# Tuning a nanobody against KaiB

The target is the circadian clock protein KaiB from Persicimonas caeni.

Target sequence: MSVNVNSASDVSTSSKNLHVAGDTPAGTRPMNKPSDQTLQLRLYVAPNSRASTLARRNLETALDILQPHEADVEVVDVTEHPRRAARDGALVTPLLVRVQPEPRRKVGGTLEDQKSLLAVLSGLS

Starting nanobody, numbered sequentially along the chain: QVQLQESGGGLVQAGGSLRLSCAASGSTIRTSTLTWYRQAPGKQREWVATMKRDGRTIYASSVEGRFTLSRDNAKNTVYLQMNSLKPEDTAVYYCNLKVKYLQYWGQGTQVTVSS

Here is the predicted structure of the unmutated complex.
């Protein structure tokens, strides 16, 4: 699967994020150098998993509290996107990966600790 | 869980037509934003067209007038009708569904336009 996006902080000319060439709709834009203000997340999930369902819901709740101004948040089914999952080390799901802000963070499990989750999403941990 | 399944890709002669489908399960397309992207080998992913939650559609200038989005809420499916296809349209086409903050991607369907 080629939907995986690399960090825009690479100096290479090839970016694979939601970055698009040419016209872009509102709320979608060409990939630029990432900023500390941009929240980029991937939540790796498995189908028919209670734990994955809980993680998704807890992430949604945290995002509703945080109300990020700029966010690129993807939910990735590991059975449909195994190459992306392998690249991020998502051998056990659910796995939340904060791609930005740096440093990269990984949080496994159902994300039930709301205080810790908000700290990760805010860049404070 | 939300899943997207693209279909309808294939090999077609220049000037021909294809209709792509993106069928969603686990969430309704009626209240979500659905976007088609495409990616040719070695190139960046390119935005193609978006159907907004209210049903309005917008298109990249490279496809406007040739591609048309439509929606079947009963089948929970968005279609991309692609007419007057050109070799430059050759790519893997992906659908993306955005539900509030969260985005979901399909696996893609190959479209190949021969001259």
């Amino acid at each position: 699967m080629s939907v995986n996006v690399n960090s825009a902080s690479d100096v290479s000319t090839s970016s694979k994020n939601l970055h698009v060439a040419g016209d872009t709709p509102a709320g979608t834009r060409p990939m630029n150098k990432p900023s500390d203000q941009t929240l980029q997340l991937r939540l790796y999930v498995a189908p028919n998993s209670r734990a994955s369902t809980l993680a998704r819901r807890n992430l949604e709740t945290a995002l509703d509290i945080l109300q990020p101004h700029e966010a690129d948040v993807e939910v990735v089914d590991v059975t449909e996107h195994p190459r992306r999952a392998a690249r991020d080390g998502a051998l056990v799901t659910p796995l939340l990966v904060r791609v930005q802000p740096e440093p990269r963070r990984k949080v496994g499990g159902t994300l039930e600790d709301q205080k810790s989750l908000l700290a990760v999403l805010s860049g404070l941990s | 869980q939300v899943q997207l399944q693209e279909s309808g890709g294939g090999l077609v002669q220049a000037g021909g037509s294809l209709r792509l489908s993106c069928a969603a399960s686990g969430s309704t397309i009626r209240t979500s934003t659905l976007t088609w992207y495409r990616q040719a080998p070695g190139k960046q992913r390119e935005w193609v067209a978006t159907m907004k939650r209210d049903g309005r559609t917008i298109y990249a200038s490279s496809v406007e007038g040739r591609f048309t989005l439509s929606r079947d809420n009963a089948k929970n499916t968005v279609y991309l009708q692609m007419n007057s296809l050109k070799p430059e349209d050759t790519a893997v086409y992906y659908c993306n569904l955005k539900v509030k903050y969260l985005q979901y991607w399909g696996q893609g369907t190959q479209v190949t336009v021969s001259s």

Nothing here is measured at the bench: all structures and effects on binding are computed predictions.

## 1. L34->M and L102->F

Against the starting design, the candidate with L34->M and L102->F is predicted to bind far more strongly. In the binder's CDR3 loop, L102 rests between the target's helix residues R56 and E60 and strand residues V73 and V75. The larger F102 keeps those neighbours and also reaches target L59, probably filling the space better. Binder position 34, in CDR1, has no lasting target contact before or after.

The pose shifts too. Binder K98 and K100 gain salt bridges to target D72 and E60 respectively, while binder Q3 lets go of target D77 and binder Y101 leaves target P68. Both changes carry forward, making this the current lead.

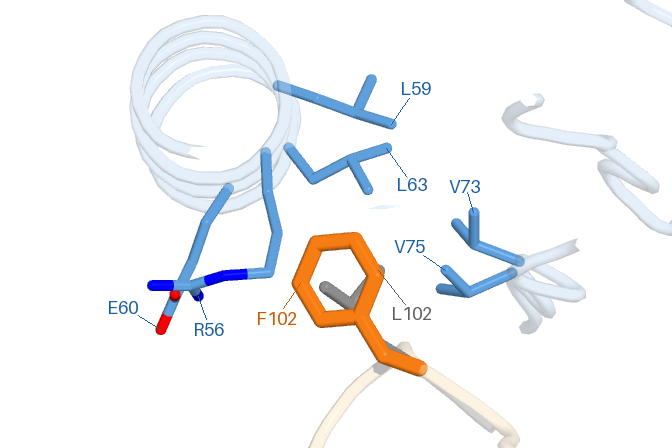
L102->F, with the old side chain in gray, the new one in orange, and target R56, L59, E60, L63, V73 and V75 in blue. Each close-up shows one of several predicted models, with close polar atoms joined by dashes; only those that persist from model to model count as bonds in the text.

## 2. I58->L and F102->L

Relative to the current lead, I58->L with F102->L is likely to be very detrimental to binding. The candidate cannot be placed reliably on KaiB. Binder I58, in CDR2, had no regular target contact to lose, so removing the ring at 102 is the likelier cause. That suggests phenylalanine drove the earlier gain, although neither comparison changes it alone.

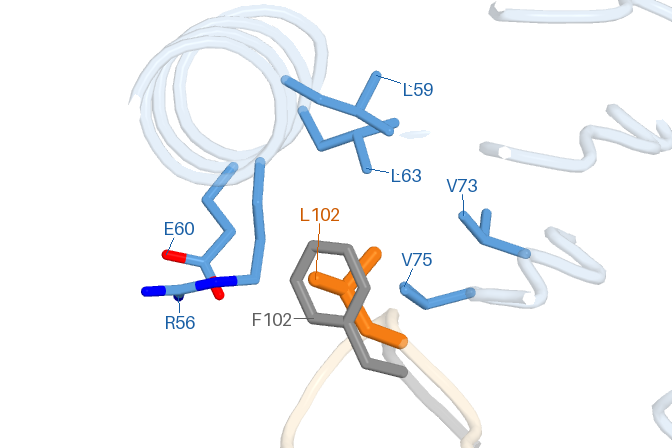
F102->L among target R56, L59, E60, V73 and V75.

## 3. Y101->I and Q103->R

Predicted binding after Y101->I and Q103->R is much weaker. In the lead, binder Y101 lies against target E60, L63 and A71 and hydrogen-bonds to D64 and the L63 backbone. Binder Q103 hydrogen-bonds to target D72, and the backbones of both binder residues pair with the target strand. Isoleucine lacks tyrosine's ring and hydroxyl, and arginine may fit poorly despite its attractive charge. With no trustworthy pose, these remain guesses.

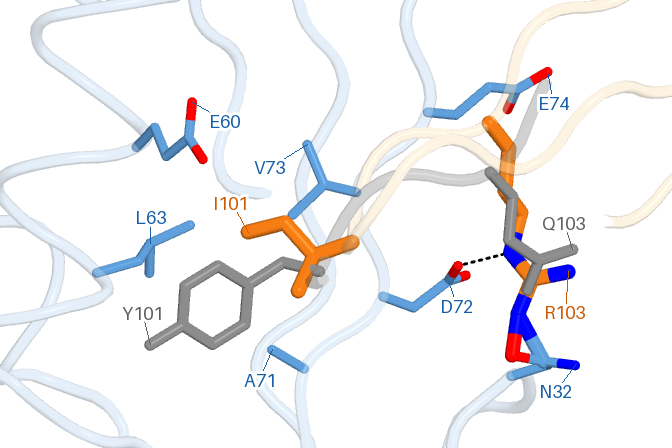
Y101->I and Q103->R with target E60, L63, A71, D72 and V73.

## 4. Y101->L and Y104->E

Compared with the current lead, Y101->L plus Y104->E gives far weaker modelled binding, and no clear pose emerges. Leucine cannot make the side-chain hydrogen bonds of binder Y101. Binder Y104 normally leans on target V75, so glutamate would put a negative charge beside a hydrophobic residue on an already acidic surface. Either change could be responsible.

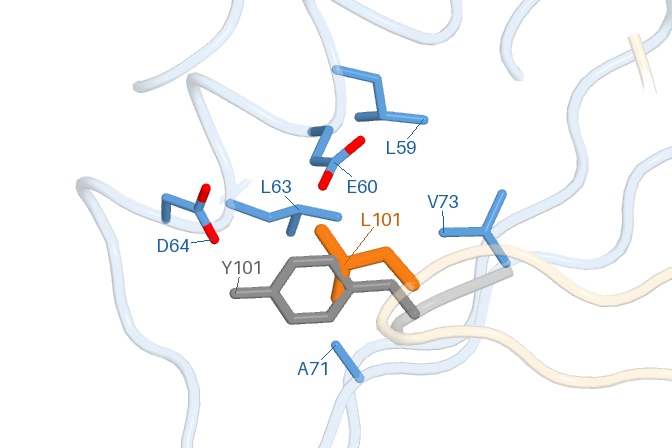
Y101->L laid onto the lead's pose, near target E60, L63, D64 and A71.

## 5. K100->L, F102->I and Y104->H

Together, K100->L, F102->I and Y104->H are likely to harm binding severely relative to the lead. Binder K100 forms salt bridges with target E60 and D64, which uncharged leucine cannot do. Isoleucine at 102 and histidine at 104 also offer less hydrophobic surface than the rings they replace. The resulting arrangement is too uncertain to show which loss matters most.

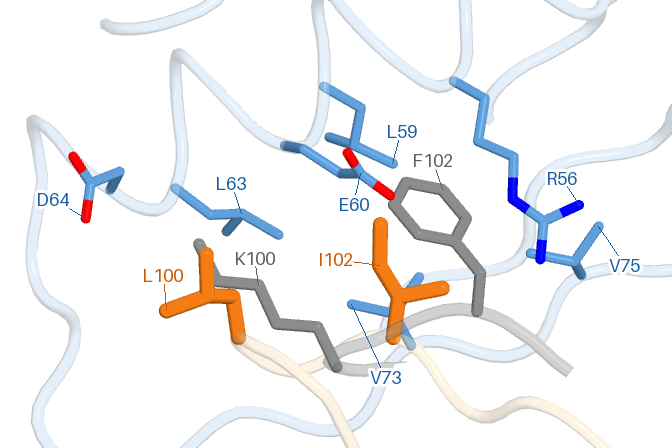
F102->I and K100->L with target R56, L59, E60, D64 and V73.

## 6. K98->N and F102->Y

Binding after K98->N and F102->Y is expected to be much weaker, with no dependable pose. Asparagine gives up the charge that pairs binder K98 with target D72. Tyrosine keeps the ring at 102 but adds a hydroxyl, which may be costly to bury near target L59, V73 and V75.

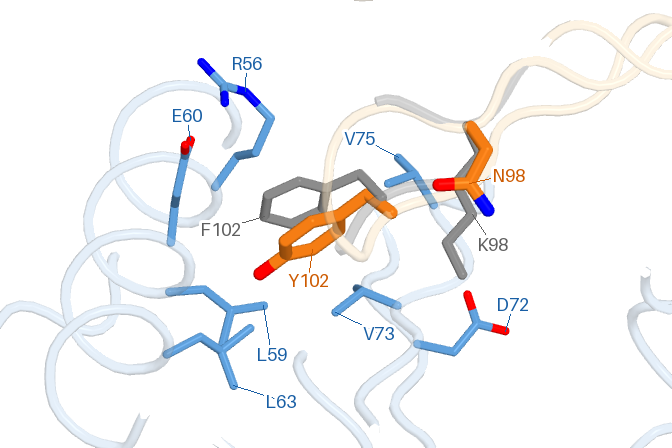
F102->Y and K98->N overlaid on the lead's pose, with target L59, D72, V73 and V75.

## 7. K100->R, Y101->F and Y104->M

Set against the current lead, K100->R, Y101->F and Y104->M yield far weaker computed binding. Yet much survives in a shifted pose: binder R100 bridges to target E60 and D64, binder M104 touches target V75, and binder F101 still meets target L63, A71 and the V73 backbone. Contacts even appear with target E74 and E80.

What disappears is binder Y101's packing against target E60 and its hydrogen bonds to D64 and the L63 backbone. This points to the tyrosine hydroxyl as important, though the accompanying changes could contribute.

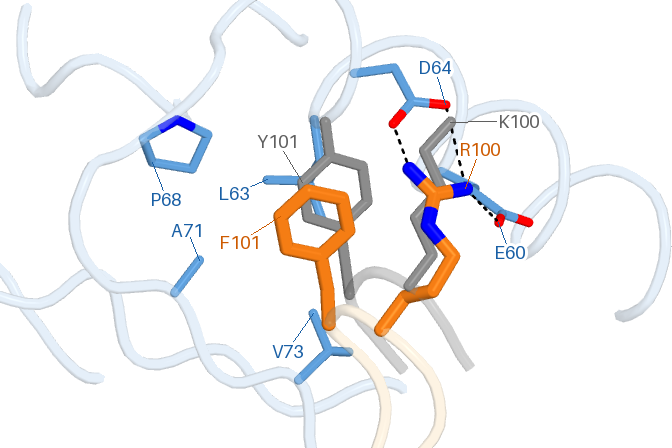
Y101->F and K100->R beside target E60, L63, D64 and A71.

## 8. K98->I, F102->L and Y104->T

The combination of K98->I, F102->L and Y104->T is likely a large setback for binding relative to the lead. No convincing complex is predicted. Judging from the lead, it removes the salt bridge to target D72 and shrinks both aromatic side chains that cover target V75, plausibly costing charge pairing and packing at once.

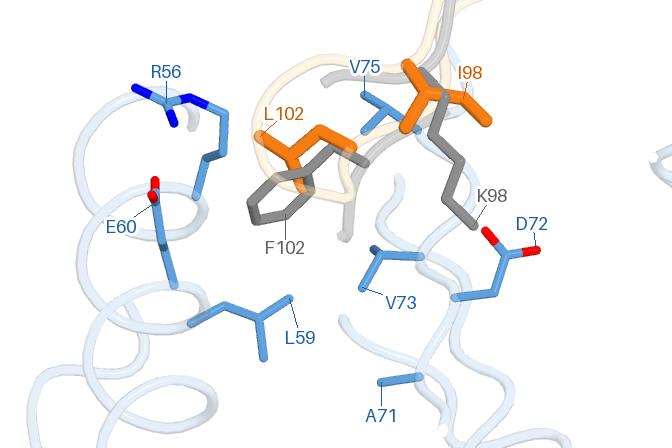
F102->L and K98->I placed on the lead's pose, with target R56, L59, D72, V73 and V75.

## 9. R30->S and T31->I

Predicted binding after R30->S and T31->I is about the same. Neither of these binder CDR1 positions engages KaiB consistently, before or after, which may explain their tolerance. As the pose adjusts, binder Q103 gains contact with target E74 and binder Y101 loses contact with target A71. The changes are not kept.

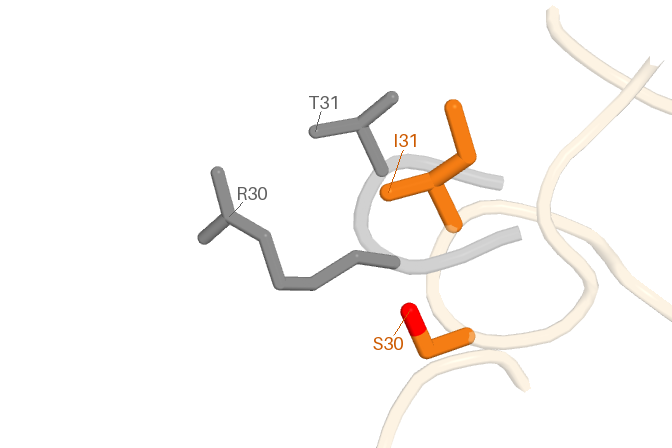
R30->S and T31->I, with no target residue close enough to draw.

## 10. Y101->S and F102->M

Versus the current lead, the candidate with Y101->S and F102->M is predicted to bind far more weakly. The nanobody adopts a different pose in which neither new residue holds on to the target. The original rings span the target's helix and strand, so replacing both probably removes the loop's anchor.

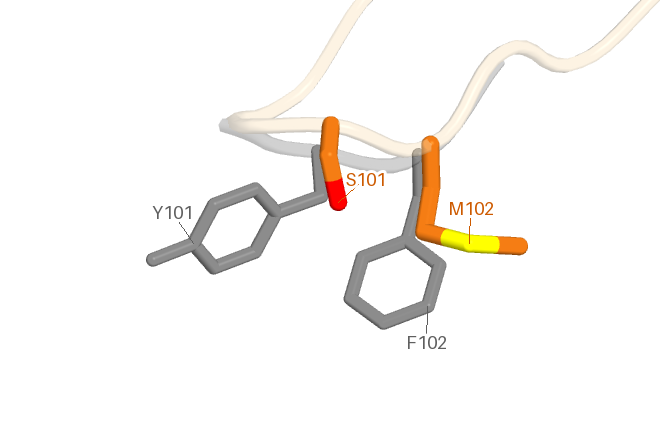
Y101->S and F102->M, with the old binder laid onto the new pose and no target residue near enough to draw.

## 11. F102->W and Y104->W

F102->W with Y104->W is likely to be strongly detrimental to binding compared with the lead. Binder W102 touches the same target residues as phenylalanine did, and binder W104 adds target R56 to its contact with V75. However, the pose shifts, and binder Q103 trades its hydrogen bond and packing with target D72 for packing against E74. The bulkier rings may push the loop out of position, but the contacts alone do not explain so large a drop.

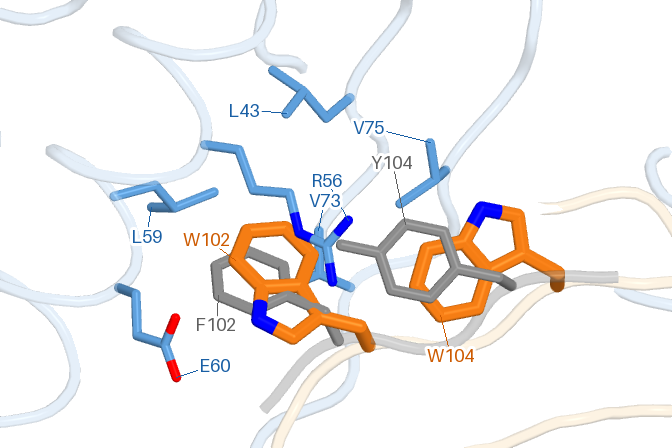
F102->W and Y104->W among target R56, L59, E60, V73 and V75.

## 12. Y101->I and Q103->L

After Y101->I and Q103->L, modelled binding is much weaker and the nanobody's placement is unresolved. Both new side chains are purely hydrophobic, so neither can supply the hydrogen bonds that their predecessors make to target D64 and D72. These acidic residues appear to need polar partners.

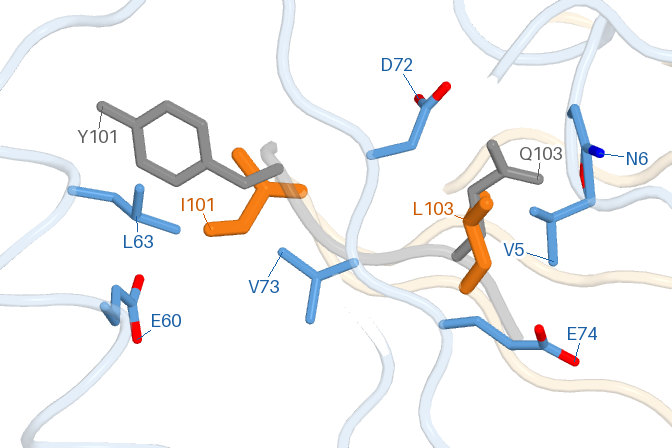
Q103->L and Y101->I with target E60, L63, D72, V73 and E74.

## 13. K100->Y, Y101->F and F102->L

Next to the current lead, K100->Y, Y101->F and F102->L give far weaker predicted binding. There is no reliable pose to inspect, but the binder loses several features that face the target helix: the charge that pairs with E60 and D64, the hydroxyl at 101 near D64, and the ring that reaches L59.

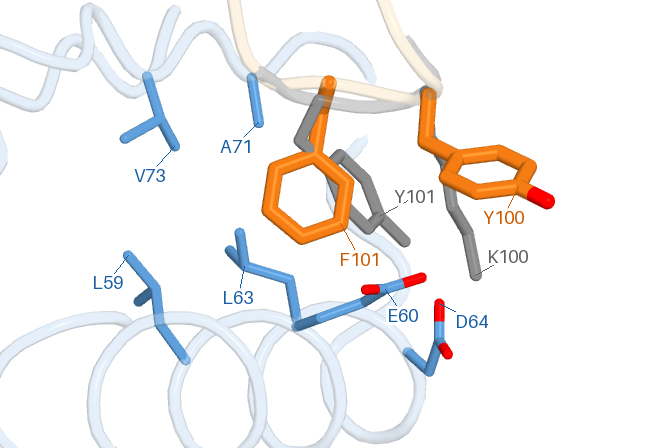
Y101->F and K100->Y superimposed on the lead's pose, beside target L59, E60, L63 and D64.

## 14. K98->S, K100->Q and Q103->R

Relative to the lead, K98->S, K100->Q and Q103->R are likely to weaken binding greatly. Replacing both lysines removes the binder's salt bridges to target E60, D64 and D72. A new positive charge at 103 does not rescue the candidate, which finds no settled pose. Where a charge sits probably matters as well as its sign.

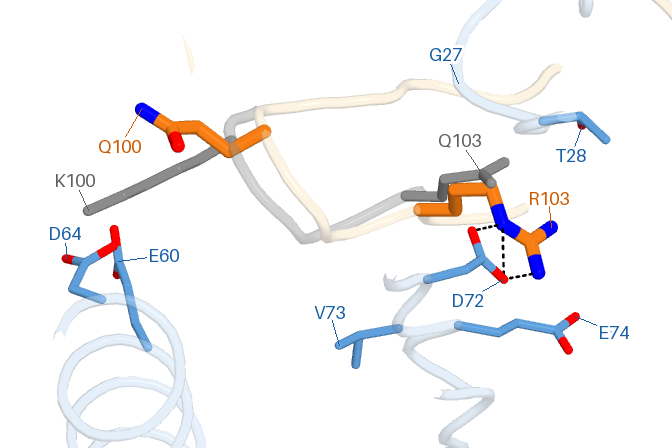
Q103->R and K100->Q with target E60, D64, D72 and E74.

## 15. K98->H and F102->D

Binding after K98->H and F102->D is computed to be far weaker, again without a credible pose. Histidine is mostly neutral, making it a poor substitute for lysine opposite target D72. Aspartate at 102 would bring a negative charge among the target's hydrophobic L59, V73 and V75, with E60 close enough to repel it.

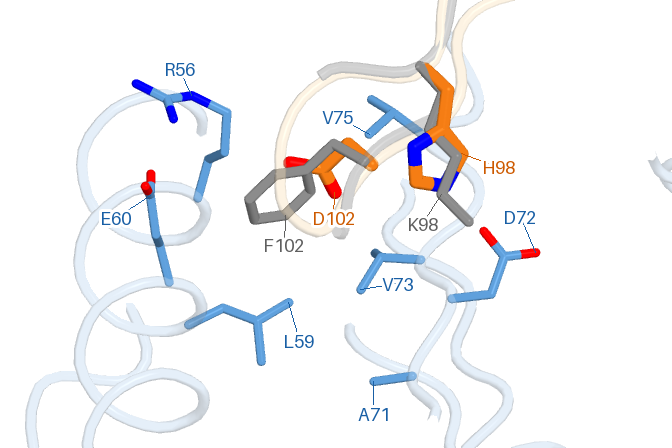
F102->D and K98->H laid onto the lead's pose, with target L59, E60, D72, V73 and V75.

## 16. I58->K, K98->R and Q103->T

Against the current lead, the candidate with I58->K, K98->R and Q103->T is predicted to bind more strongly. Binder R98 keeps the salt bridge to target D72 and adds a hydrogen bond to the A71 backbone, as arginine's broad charged group is well suited to do. Binder T103 no longer packs against target D72, but retains the hydrogen bond to it and the backbone pairing with V73 and V75, and gains a further bond to the V73 backbone.

Binder K58 makes no lasting target contact, and the shifted pose takes binder Y101 off target A71. The added backbone bonds plausibly explain the gain, though no single change can be credited. All three are kept.

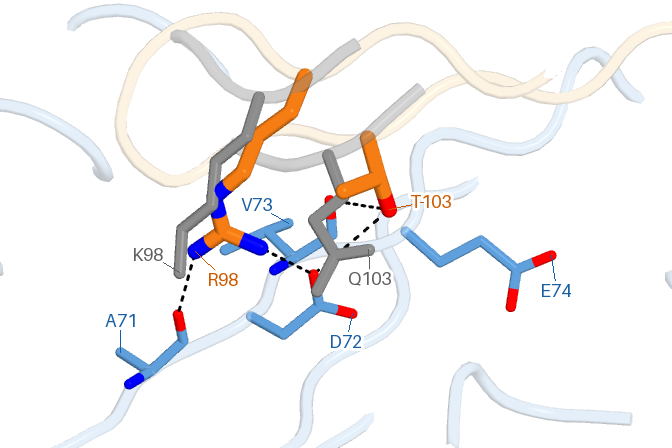
Q103->T and K98->R along target A71, D72, V73 and E74.

## The final design

Candidate 16 is the best overall, with a confidently modelled interface and far stronger predicted binding than the start. It carries L34->M, I58->K, K98->R, L102->F and Q103->T.

Final sequence: QVQLQESGGGLVQAGGSLRLSCAASGSTIRTSTMTWYRQAPGKQREWVATMKRDGRTKYASSVEGRFTLSRDNAKNTVYLQMNSLKPEDTAVYYCNLRVKYFTYWGQGTQVTVSS

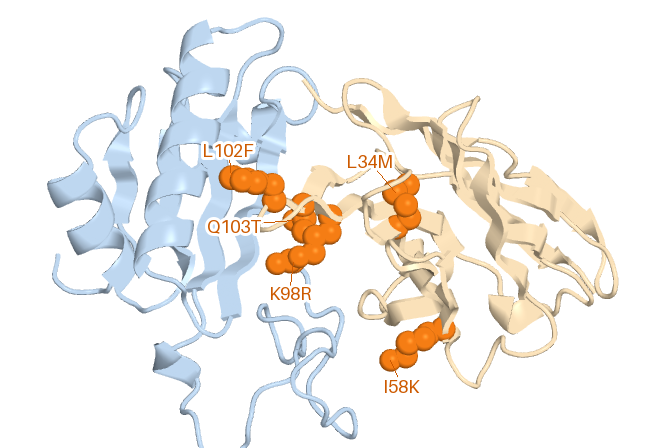
The whole final complex, with the target in pale blue, the binder in pale orange, and side chains that differ from the start as orange spheres.

## What KaiB wants from a binder

The predictions favor a CDR3 that pairs its backbone with the target strand at V73 and V75 and sets a phenylalanine, binder F102, between that strand and the neighbouring helix. Beside it, they favor tyrosine at 101, which both packs on the helix and hydrogen-bonds to target D64 and the L63 backbone.

Around this core, the target's acids are best matched by lysine at binder position 100 for E60 and D64, and by arginine at 98 and a small, polar threonine at 103 for D72 and the nearby backbone. Binder Y104 and framework W105 complete the interface against target V75 and E74.

Because changes always come in groups, preferences at single positions are inferences. Still, the predictions argue against removing the positive charge at 98 or 100, replacing either tyrosine at 101 or 104, putting arginine or leucine at 103, or making 102 smaller, bulkier or more polar.